Nanobody design against a Peptococcaceae universal stress protein

The target was a universal stress protein from a Peptococcaceae bacterium, with this sequence: MFHKILVATDGSENALRAARFALELWRLQPEAKVALIHVYSVTPYTSVPPEAPFLPSLEKFIEEKSRQILDNTAKILQEAGVKVETITAEGEPGRVICDYAKKHGYDHIVIGARGSGLAELLFGSVAEKVVHLASCPVAVVK

The starting binder was a 114-residue nanobody (VHH): QVQLVESGGGLVQVGGSLRLSCVVSGSIFSMATVGWYRQAPGKRREMVADIFESGSKAYAGSVKGRFTISRDNAKKTSYLQMNNVKPEDTGVYYCRLDYDGTYWGQGTQVTVSS

This is the structural model for those sequences.
Amino acid sequence: MFHKILVATDGSENALRAARFALELWRLQPEAKVALIHVYSVTPYTSVPPEAPFLPSLEKFIEEKSRQILDNTAKILQEAGVKVETITAEGEPGRVICDYAKKHGYDHIVIGARGSGLAELLFGSVAEKVVHLASCPVAVVK
Amino acid sequence: QVQLVESGGGLVQVGGSLRLSCVVSGSIFSMATVGWYRQAPGKRREMVADIFESGSKAYAGSVKGRFTISRDNAKKTSYLQMNNVKPEDTGVYYCRLDYDGTYWGQGTQVTVSS
């Protein structure tokens, strides 16, 4: 019983596999609503001094990259006929994903086991945090 | 009693800017999540932007960095800055507050014209 599915993506191969899993869930219940969320942080990009003249272009770069990630992941679902909503969010990824899911009544979260980060953990830090914070079932896709 | 009053709506030309405000009465504002929604005629109310009590933000893809949500806890007010508006941005904009329940304002009309 899944009526609203939230898929988290960072554009990684694991995130694409998570989207494919969400597609299989949708095929079981095509009335389900599917949304994609991408969470970005400006912290790595704001280590440049604030007086730097390229700060507005950095914001535009982040926005365009986020759109590219969402568009590329969304294609998997859209090509199969799913009407997918896209969400761009700023903040700490695990917390934001769970807060968004709770506020908007998502009854399933789908996330890749690991992202594009350098940590070679069994599960990525985002997946681990989502599992701990979520108020609904979480599918962690390998 | 919690009341939400939206303001700042009106007529704006394509490519223009508009700033919406949502003033909240009551002590729960700083602990709540604030959302902005919109509804075009004949369509369902759709999410536009959220700002959580943590300061984290979420935006619908359709507003693609054109809109910015913010909050001022001292004034118990949330703002939605709408830049580079498009005809599809036309609709009634609603403020939503979530804490110990869900509270809605009455809405403010935004009309984008050429």
């Amino acid at each position: 019983m899944f009526h609203k599915i939230l898929v988290a993506t960072d554009g990684s191969e694991n995130a694409l596999r998570a989207a494919r899993f969400a597609l299989e869930l949708w095929r079981l219940q095509p009335e389900a609503k599917v949304a994609l969320i991408h969470v970005y942080s400006v912290t790595p990009y704001t280590s440049v001094p604030p007086e730097a003249p390229f700060l507005p272009s950095l914001e535009k770069f982040i926005e365009e990259k986020s759109r590219q990630i969402l568009d590329n992941t969304a294609k998997i679902l859209q090509e199969a006929g799913v009407k997918v909503e896209t969400i761009t969010a700023e903040g700490e990824p695990g917390r934001v994903i769970c807060d968004y899911a709770k506020k908007h009544g998502y009854d399933h979260i789908v996330i890749g086991a690991r992202g594009s980060g350098l940590a070679e953990l069994l599960f990525g830090s985002v997946a681990e945090k989502v599992v701990h914070l979520a108020s609904c079932p979480v599918a962690v896709v390998k | 009693q919690v009341q939400l009053v939206e303001s700042g709506g009106g007529l704006v030309q394509v490519g223009g800017s508009l700033r919406l405000s949502c003033v909240v009465s009551g002590s729960i504002f700083s602990m709540a999540t604030v959302g902005w929604y919109r509804q075009a005629p004949g369509k369902r109310r759709e999410m536009v932007a959220d700002i959580f009590e943590s300061g984290s933000k979420a935006y619908a893809g359709s507003v693609k960095g054109r809109f910015t949500i913010s909050r001022d806890n001292a004034k118990k007010t949330s703002y939605l800055q709408m830049n580079n508006v498009k005809p599809e941005d036309t609709g009634v904009y609603y403020c939503r507050l979530d804490y110990d329940g869900t509270y809605w304002g009455q809405g403010t009309q935004v009309t984008v014209s050429s």

The site on the target combined an exposed strand, from Thr86 to Glu90, with the helix that carries Arg95, Val96, Asp99, Tyr100, Lys103 and His104. Every structure and outcome here reflects how a computer model saw the interface, and none was measured in a lab. Residues are numbered sequentially along each chain, without an antibody numbering scheme.

In the starting model, the binder's Lys57, Tyr59 and Gly61 made backbone-to-backbone hydrogen bonds with the target's Glu90, Thr88 and Thr86, respectively. The binder's Phe52, Ala58 and Met47 lay against Tyr100 of the helix, and its Thr33, Asp50, Arg96 and Asp98 surrounded the target's Lys103. Each trial applied one or more swaps to the baseline, meaning the best design up to that point.

In trial 1, Lys57Thr was predicted to leave the nanobody a poorer binder than the baseline. This CDR2 position kept its backbone hydrogen bond with the target's Glu90, so the listed contacts did not explain the drop. One possibility is that a long, positive lysine suits the acidic Glu90 better than a short, neutral threonine does. The swap was dropped.

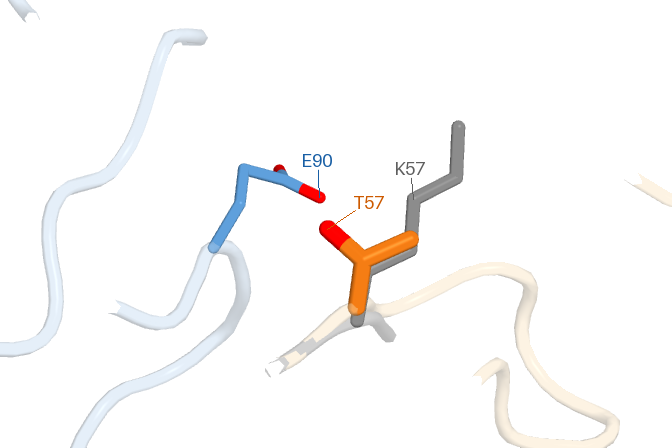
Lys57Thr beside the target's Glu90, with the old side chain in gray, the new one in orange and target residues in blue. Throughout, dashed lines are the polar contacts of just the one model drawn; the text goes by what most predictions agree on, which may be fewer bonds.

The Ala58Leu variant of trial 2 was modelled as a far worse binder than the baseline. Ala58, in CDR2, had rested against the target's Ala89 and Tyr100, where strand meets helix. With leucine, no reliable bound structure emerged. A methyl group probably fills the available space, and a larger side chain would push the paired backbones apart. Alanine stayed.

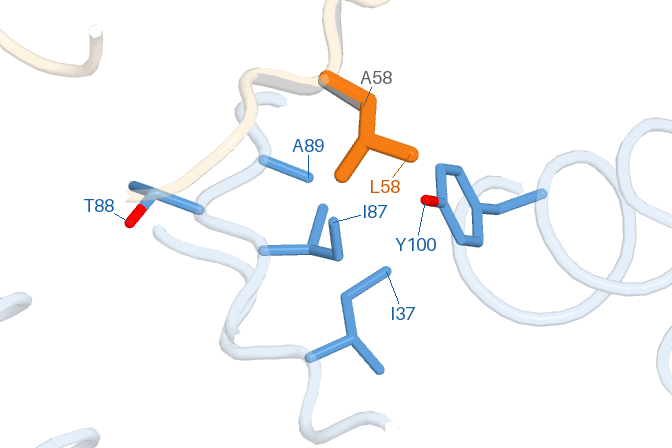
Ala58Leu laid onto the earlier design's pose, with the target's Ile37, Ile87, Thr88, Ala89 and Tyr100.

With Tyr59Thr in trial 3, the predicted interaction with the target was roughly preserved. Both residues made the same backbone hydrogen bond from CDR2 to the target's Thr88. This suggests that the position contributes mainly through its main chain, and that threonine, which is comfortable in strands, can stand in for the aromatic ring. The baseline did not change.

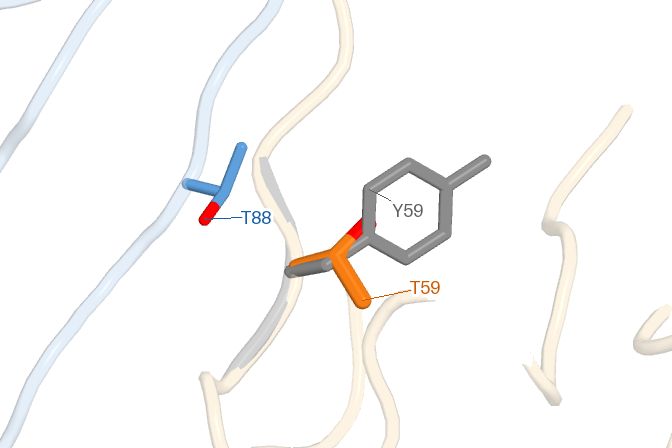
Tyr59Thr beside the target's Thr88.

Trial 4, Ser56His, was expected to give a poorer binder than the baseline. The CDR2 serine had only brushed the target's Glu90, Gly91, Glu92 and Val96, whereas histidine pressed against Gly91 and Val96. Closer contact was therefore no benefit, perhaps because the ring crowded the turn leading from the target's strand into its helix. Serine was retained.

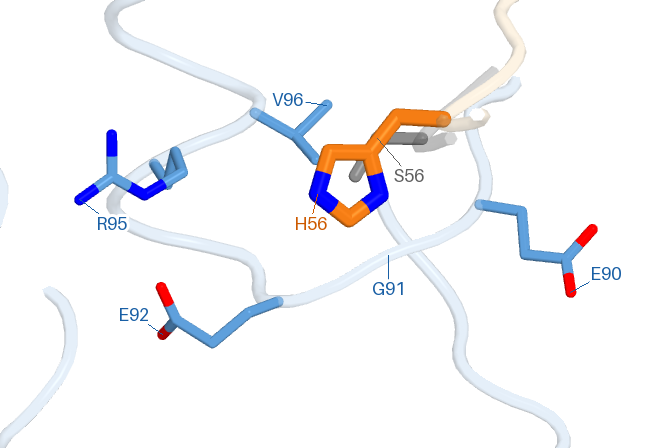
Ser56His with the target's Glu90, Gly91, Glu92, Arg95 and Val96.

In trial 5, the Phe52Tyr variant was computed to be about as good a binder as the baseline. Phe52 of CDR2 had lain against the target's Asp99 and Tyr100, and tyrosine kept the contact with Asp99 but not with Tyr100. The helix surface apparently accepted either aromatic ring, with no evident gain from the hydroxyl. The swap was not adopted.

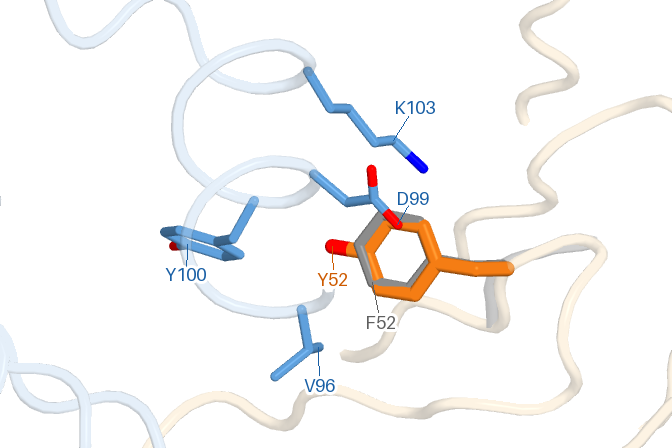
Phe52Tyr with the target's Val96, Asp99, Tyr100 and Lys103.

Trial 6 combined Thr33Glu/Gly35Tyr in CDR1, and the modelled interaction was weakened. Thr33 had sat against the target's Lys103, but glutamate only grazed it and formed no salt bridge. Position 35 went from a marginal contact with Lys103 to packing against both Lys103 and His104, and the binder's Ser56 gained a hydrogen bond to the backbone of the target's Glu90. Either the lost threonine packing or the added tyrosine bulk could have been responsible. Neither swap was kept.

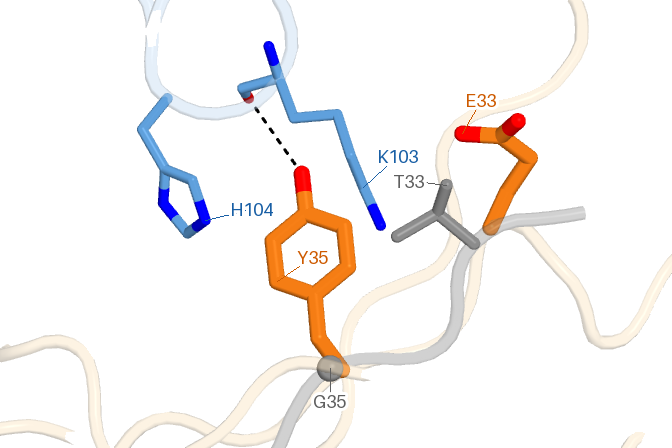
Thr33Glu/Gly35Tyr with the target's Lys103 and His104.

Ser56Lys, in trial 7, was predicted to leave the nanobody a much poorer binder. Where serine had lightly touched the target's turn, lysine gave no dependable pose. The nearby target acids Glu90 and Glu92 might seem to invite a positive charge, but the target's Arg95 is also close. Taken with the histidine result, this suggested that position 56 has little room for a large side chain. The baseline stood.

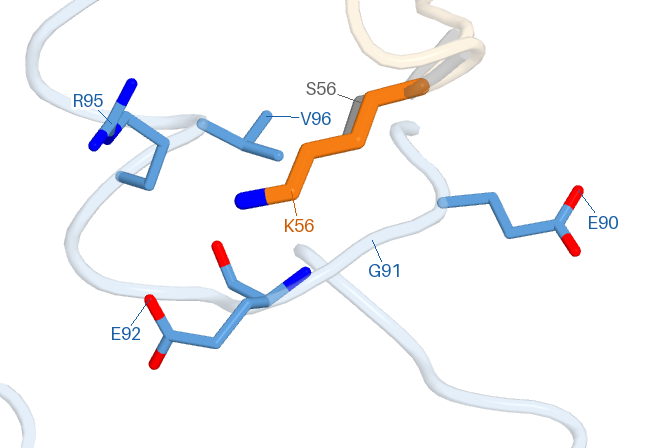
Ser56Lys laid onto the earlier design's pose, with the target's Glu90, Gly91, Glu92, Arg95 and Val96.

The Ser54Asn variant of trial 8 was modelled as a better binder than the baseline. Ser54, in CDR2, had made no consistent contact with the target, and asparagine just reached the target's Arg95. So light a touch hardly explains the gain, although asparagine is common in turns and may have helped shape the loop. This variant became the baseline.

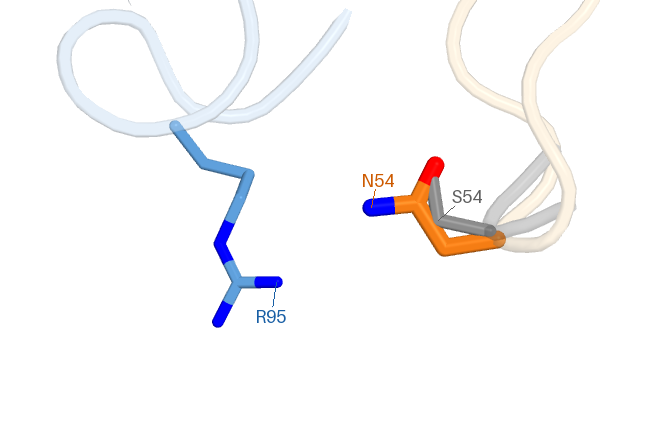
Ser54Asn beside the target's Arg95.

With Arg96Leu in trial 9, the computed interaction was strengthened. The CDR3 arginine had hydrogen-bonded to the backbone of the target's Lys103, while leucine made only glancing contact with that residue. The binder's Ala58 also lost its packing against the target's Ala89. Since the design improved despite these losses, the likely benefit was the removal of a positive charge that had sat close to Lys103 in the starting model. Leu96 joined Asn54 in the baseline.

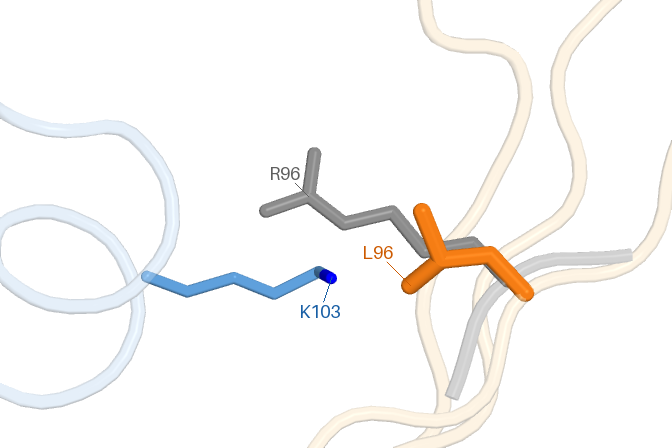
Arg96Leu beside the target's Lys103.

In trial 10, Phe52Ile was expected to make a far poorer binder than the baseline. Phe52 was by then lying across the target's Asp99, Tyr100 and Lys103, and the isoleucine variant could not be placed on the target with confidence. As tyrosine had been tolerated, the position seems to need a broad, flat ring, which a branched aliphatic side chain cannot supply. Phenylalanine stayed.

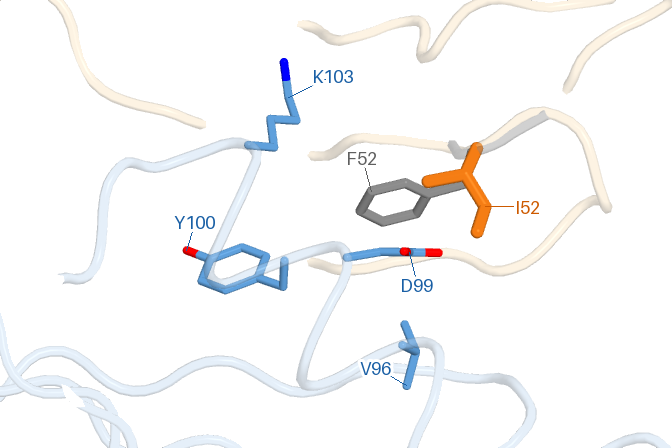
Phe52Ile laid onto the earlier design's pose, with the target's Val96, Asp99, Tyr100 and Lys103.

Trial 11 tested Ala58Thr/Asp98Trp, and the variant was predicted to bind far worse than the baseline. Ala58 had packed against the target's Tyr100, and Asp98 of CDR3 had formed a salt bridge with the target's Lys103. No trustworthy complex was obtained after the swaps. Threonine enlarged a position that had already fared badly with leucine, and tryptophan replaced a complementary charge with bulk, so either could have done the damage. Both were discarded.

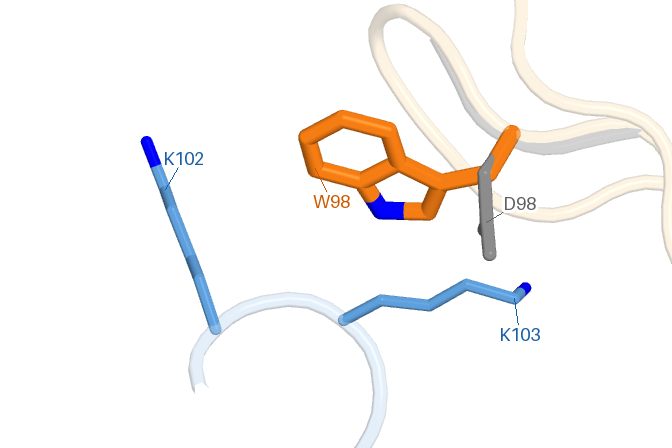
The Asp98Trp swap laid onto the earlier design's pose, with the target's Lys102 and Lys103.

With Thr33Ile in trial 12, the modelled interaction was about the same as before. Isoleucine packed against the target's Lys103 as threonine had, while a salt bridge between the binder's Glu53 and the target's Arg95 disappeared. Both side chains are branched at the beta carbon, so this CDR1 position may depend more on shape than on a hydroxyl. The baseline kept threonine.

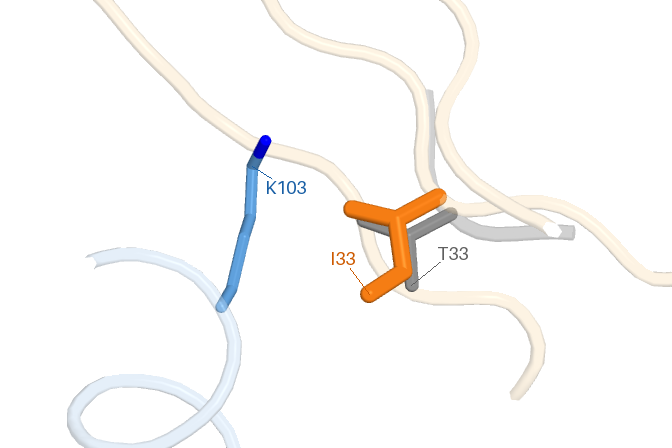
Thr33Ile beside the target's Lys103.

Lys57Pro/Tyr59Leu, in trial 13, was predicted to leave the nanobody a much poorer binder. Lys57 had packed against the target's Glu90 and bonded to its backbone, and Tyr59 had bonded to the backbone of the target's Thr88. The variant had no convincing bound pose. Proline lacks an amide hydrogen and disrupts strand pairing, which makes it the likelier cause, especially as position 59 had accepted threonine. Neither swap was tested alone, however, and both were dropped.

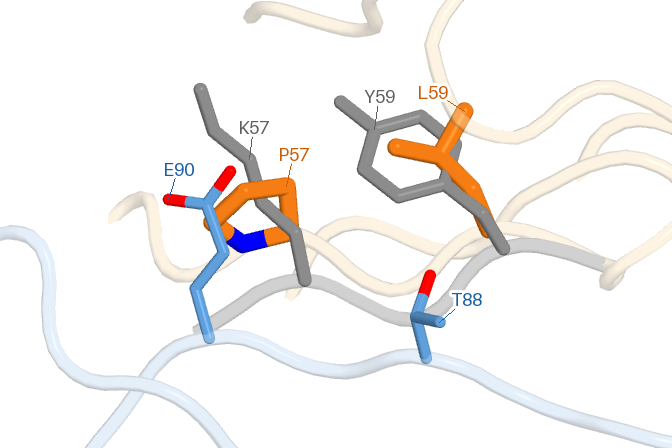
Lys57Pro/Tyr59Leu laid onto the earlier design's pose, with the target's Thr88 and Glu90.

In trial 14, the Leu96Ile variant was computed to bind about as well as the baseline. Each of these CDR3 side chains only skimmed the target's Lys103. That fits the idea that leucine had helped by being uncharged, with its exact shape mattering little. The baseline was unchanged.

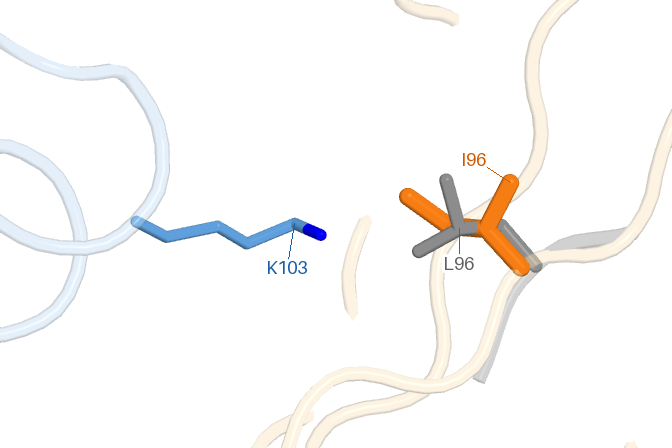
Leu96Ile beside the target's Lys103.

With Met31Arg/Leu96Glu in trial 15, the predicted interaction was strengthened. Position 31, in CDR1, had no lasting target contact as either methionine or arginine. Glu96 turned leucine's faint contact into a salt bridge with the target's Lys103, while the binder's Asp98 lost its bridge to that lysine and its Glu53 lost the one to the target's Arg95. An acid at position 96 is a plausible source of the gain, given the earlier benefit of removing arginine, but a contribution from Arg31 could not be excluded. Both swaps were kept.

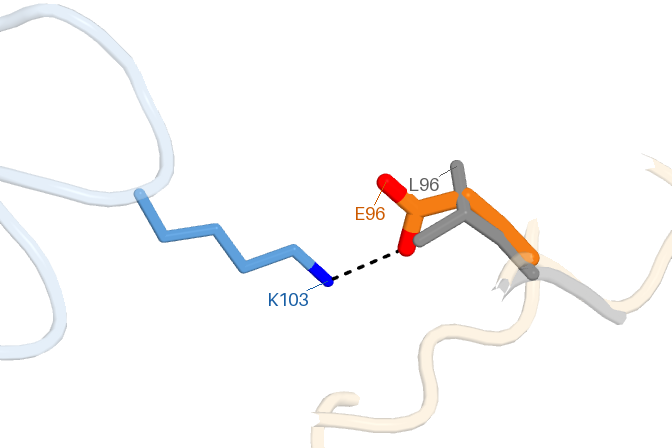
The Leu96Glu swap beside the target's Lys103.

The best design overall carried Met31Arg/Ser54Asn/Arg96Glu relative to the start. It was predicted to bind far better than the starting nanobody, with a confidently modelled interface, and had this sequence: QVQLVESGGGLVQVGGSLRLSCVVSGSIFSRATVGWYRQAPGKRREMVADIFENGSKAYAGSVKGRFTISRDNAKKTSYLQMNNVKPEDTGVYYCELDYDGTYWGQGTQVTVSS

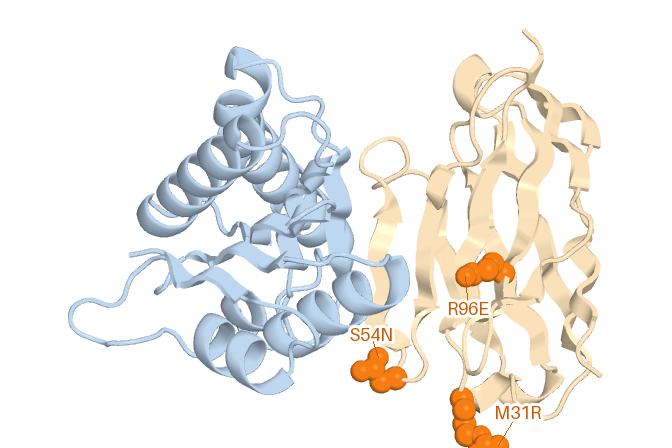
The whole final complex, with the target in pale blue, the binder in pale orange and the side chains that differ from the start as orange spheres.

For this target, the predictions favored a binder that pairs its backbone with the exposed strand through positions 57, 59 and 61. Lysine was preferred to threonine at 57, where proline is probably best avoided, and either tyrosine or threonine served at 59. Next to that pairing, the models favored small residues, serine at 56 and alanine at 58, and larger ones fared worse even when they added contact. Against the target's helix, they favored an aromatic ring at binder position 52, with asparagine at 54 near the target's Arg95.

Around the target's Lys103, the predictions favored threonine or isoleucine at binder position 33 and a neutral or acidic residue in place of arginine at 96. The best model had both Asp50, which was never varied, and Glu96 of the binder forming salt bridges with that lysine. Placement appeared to matter as much as charge, since glutamate at 33, tried alongside tyrosine at 35, made no such bridge. The main things to avoid, by these predictions, were bulk at 56 and 58, loss of the ring at 52, and a positive charge facing the target's Lys103.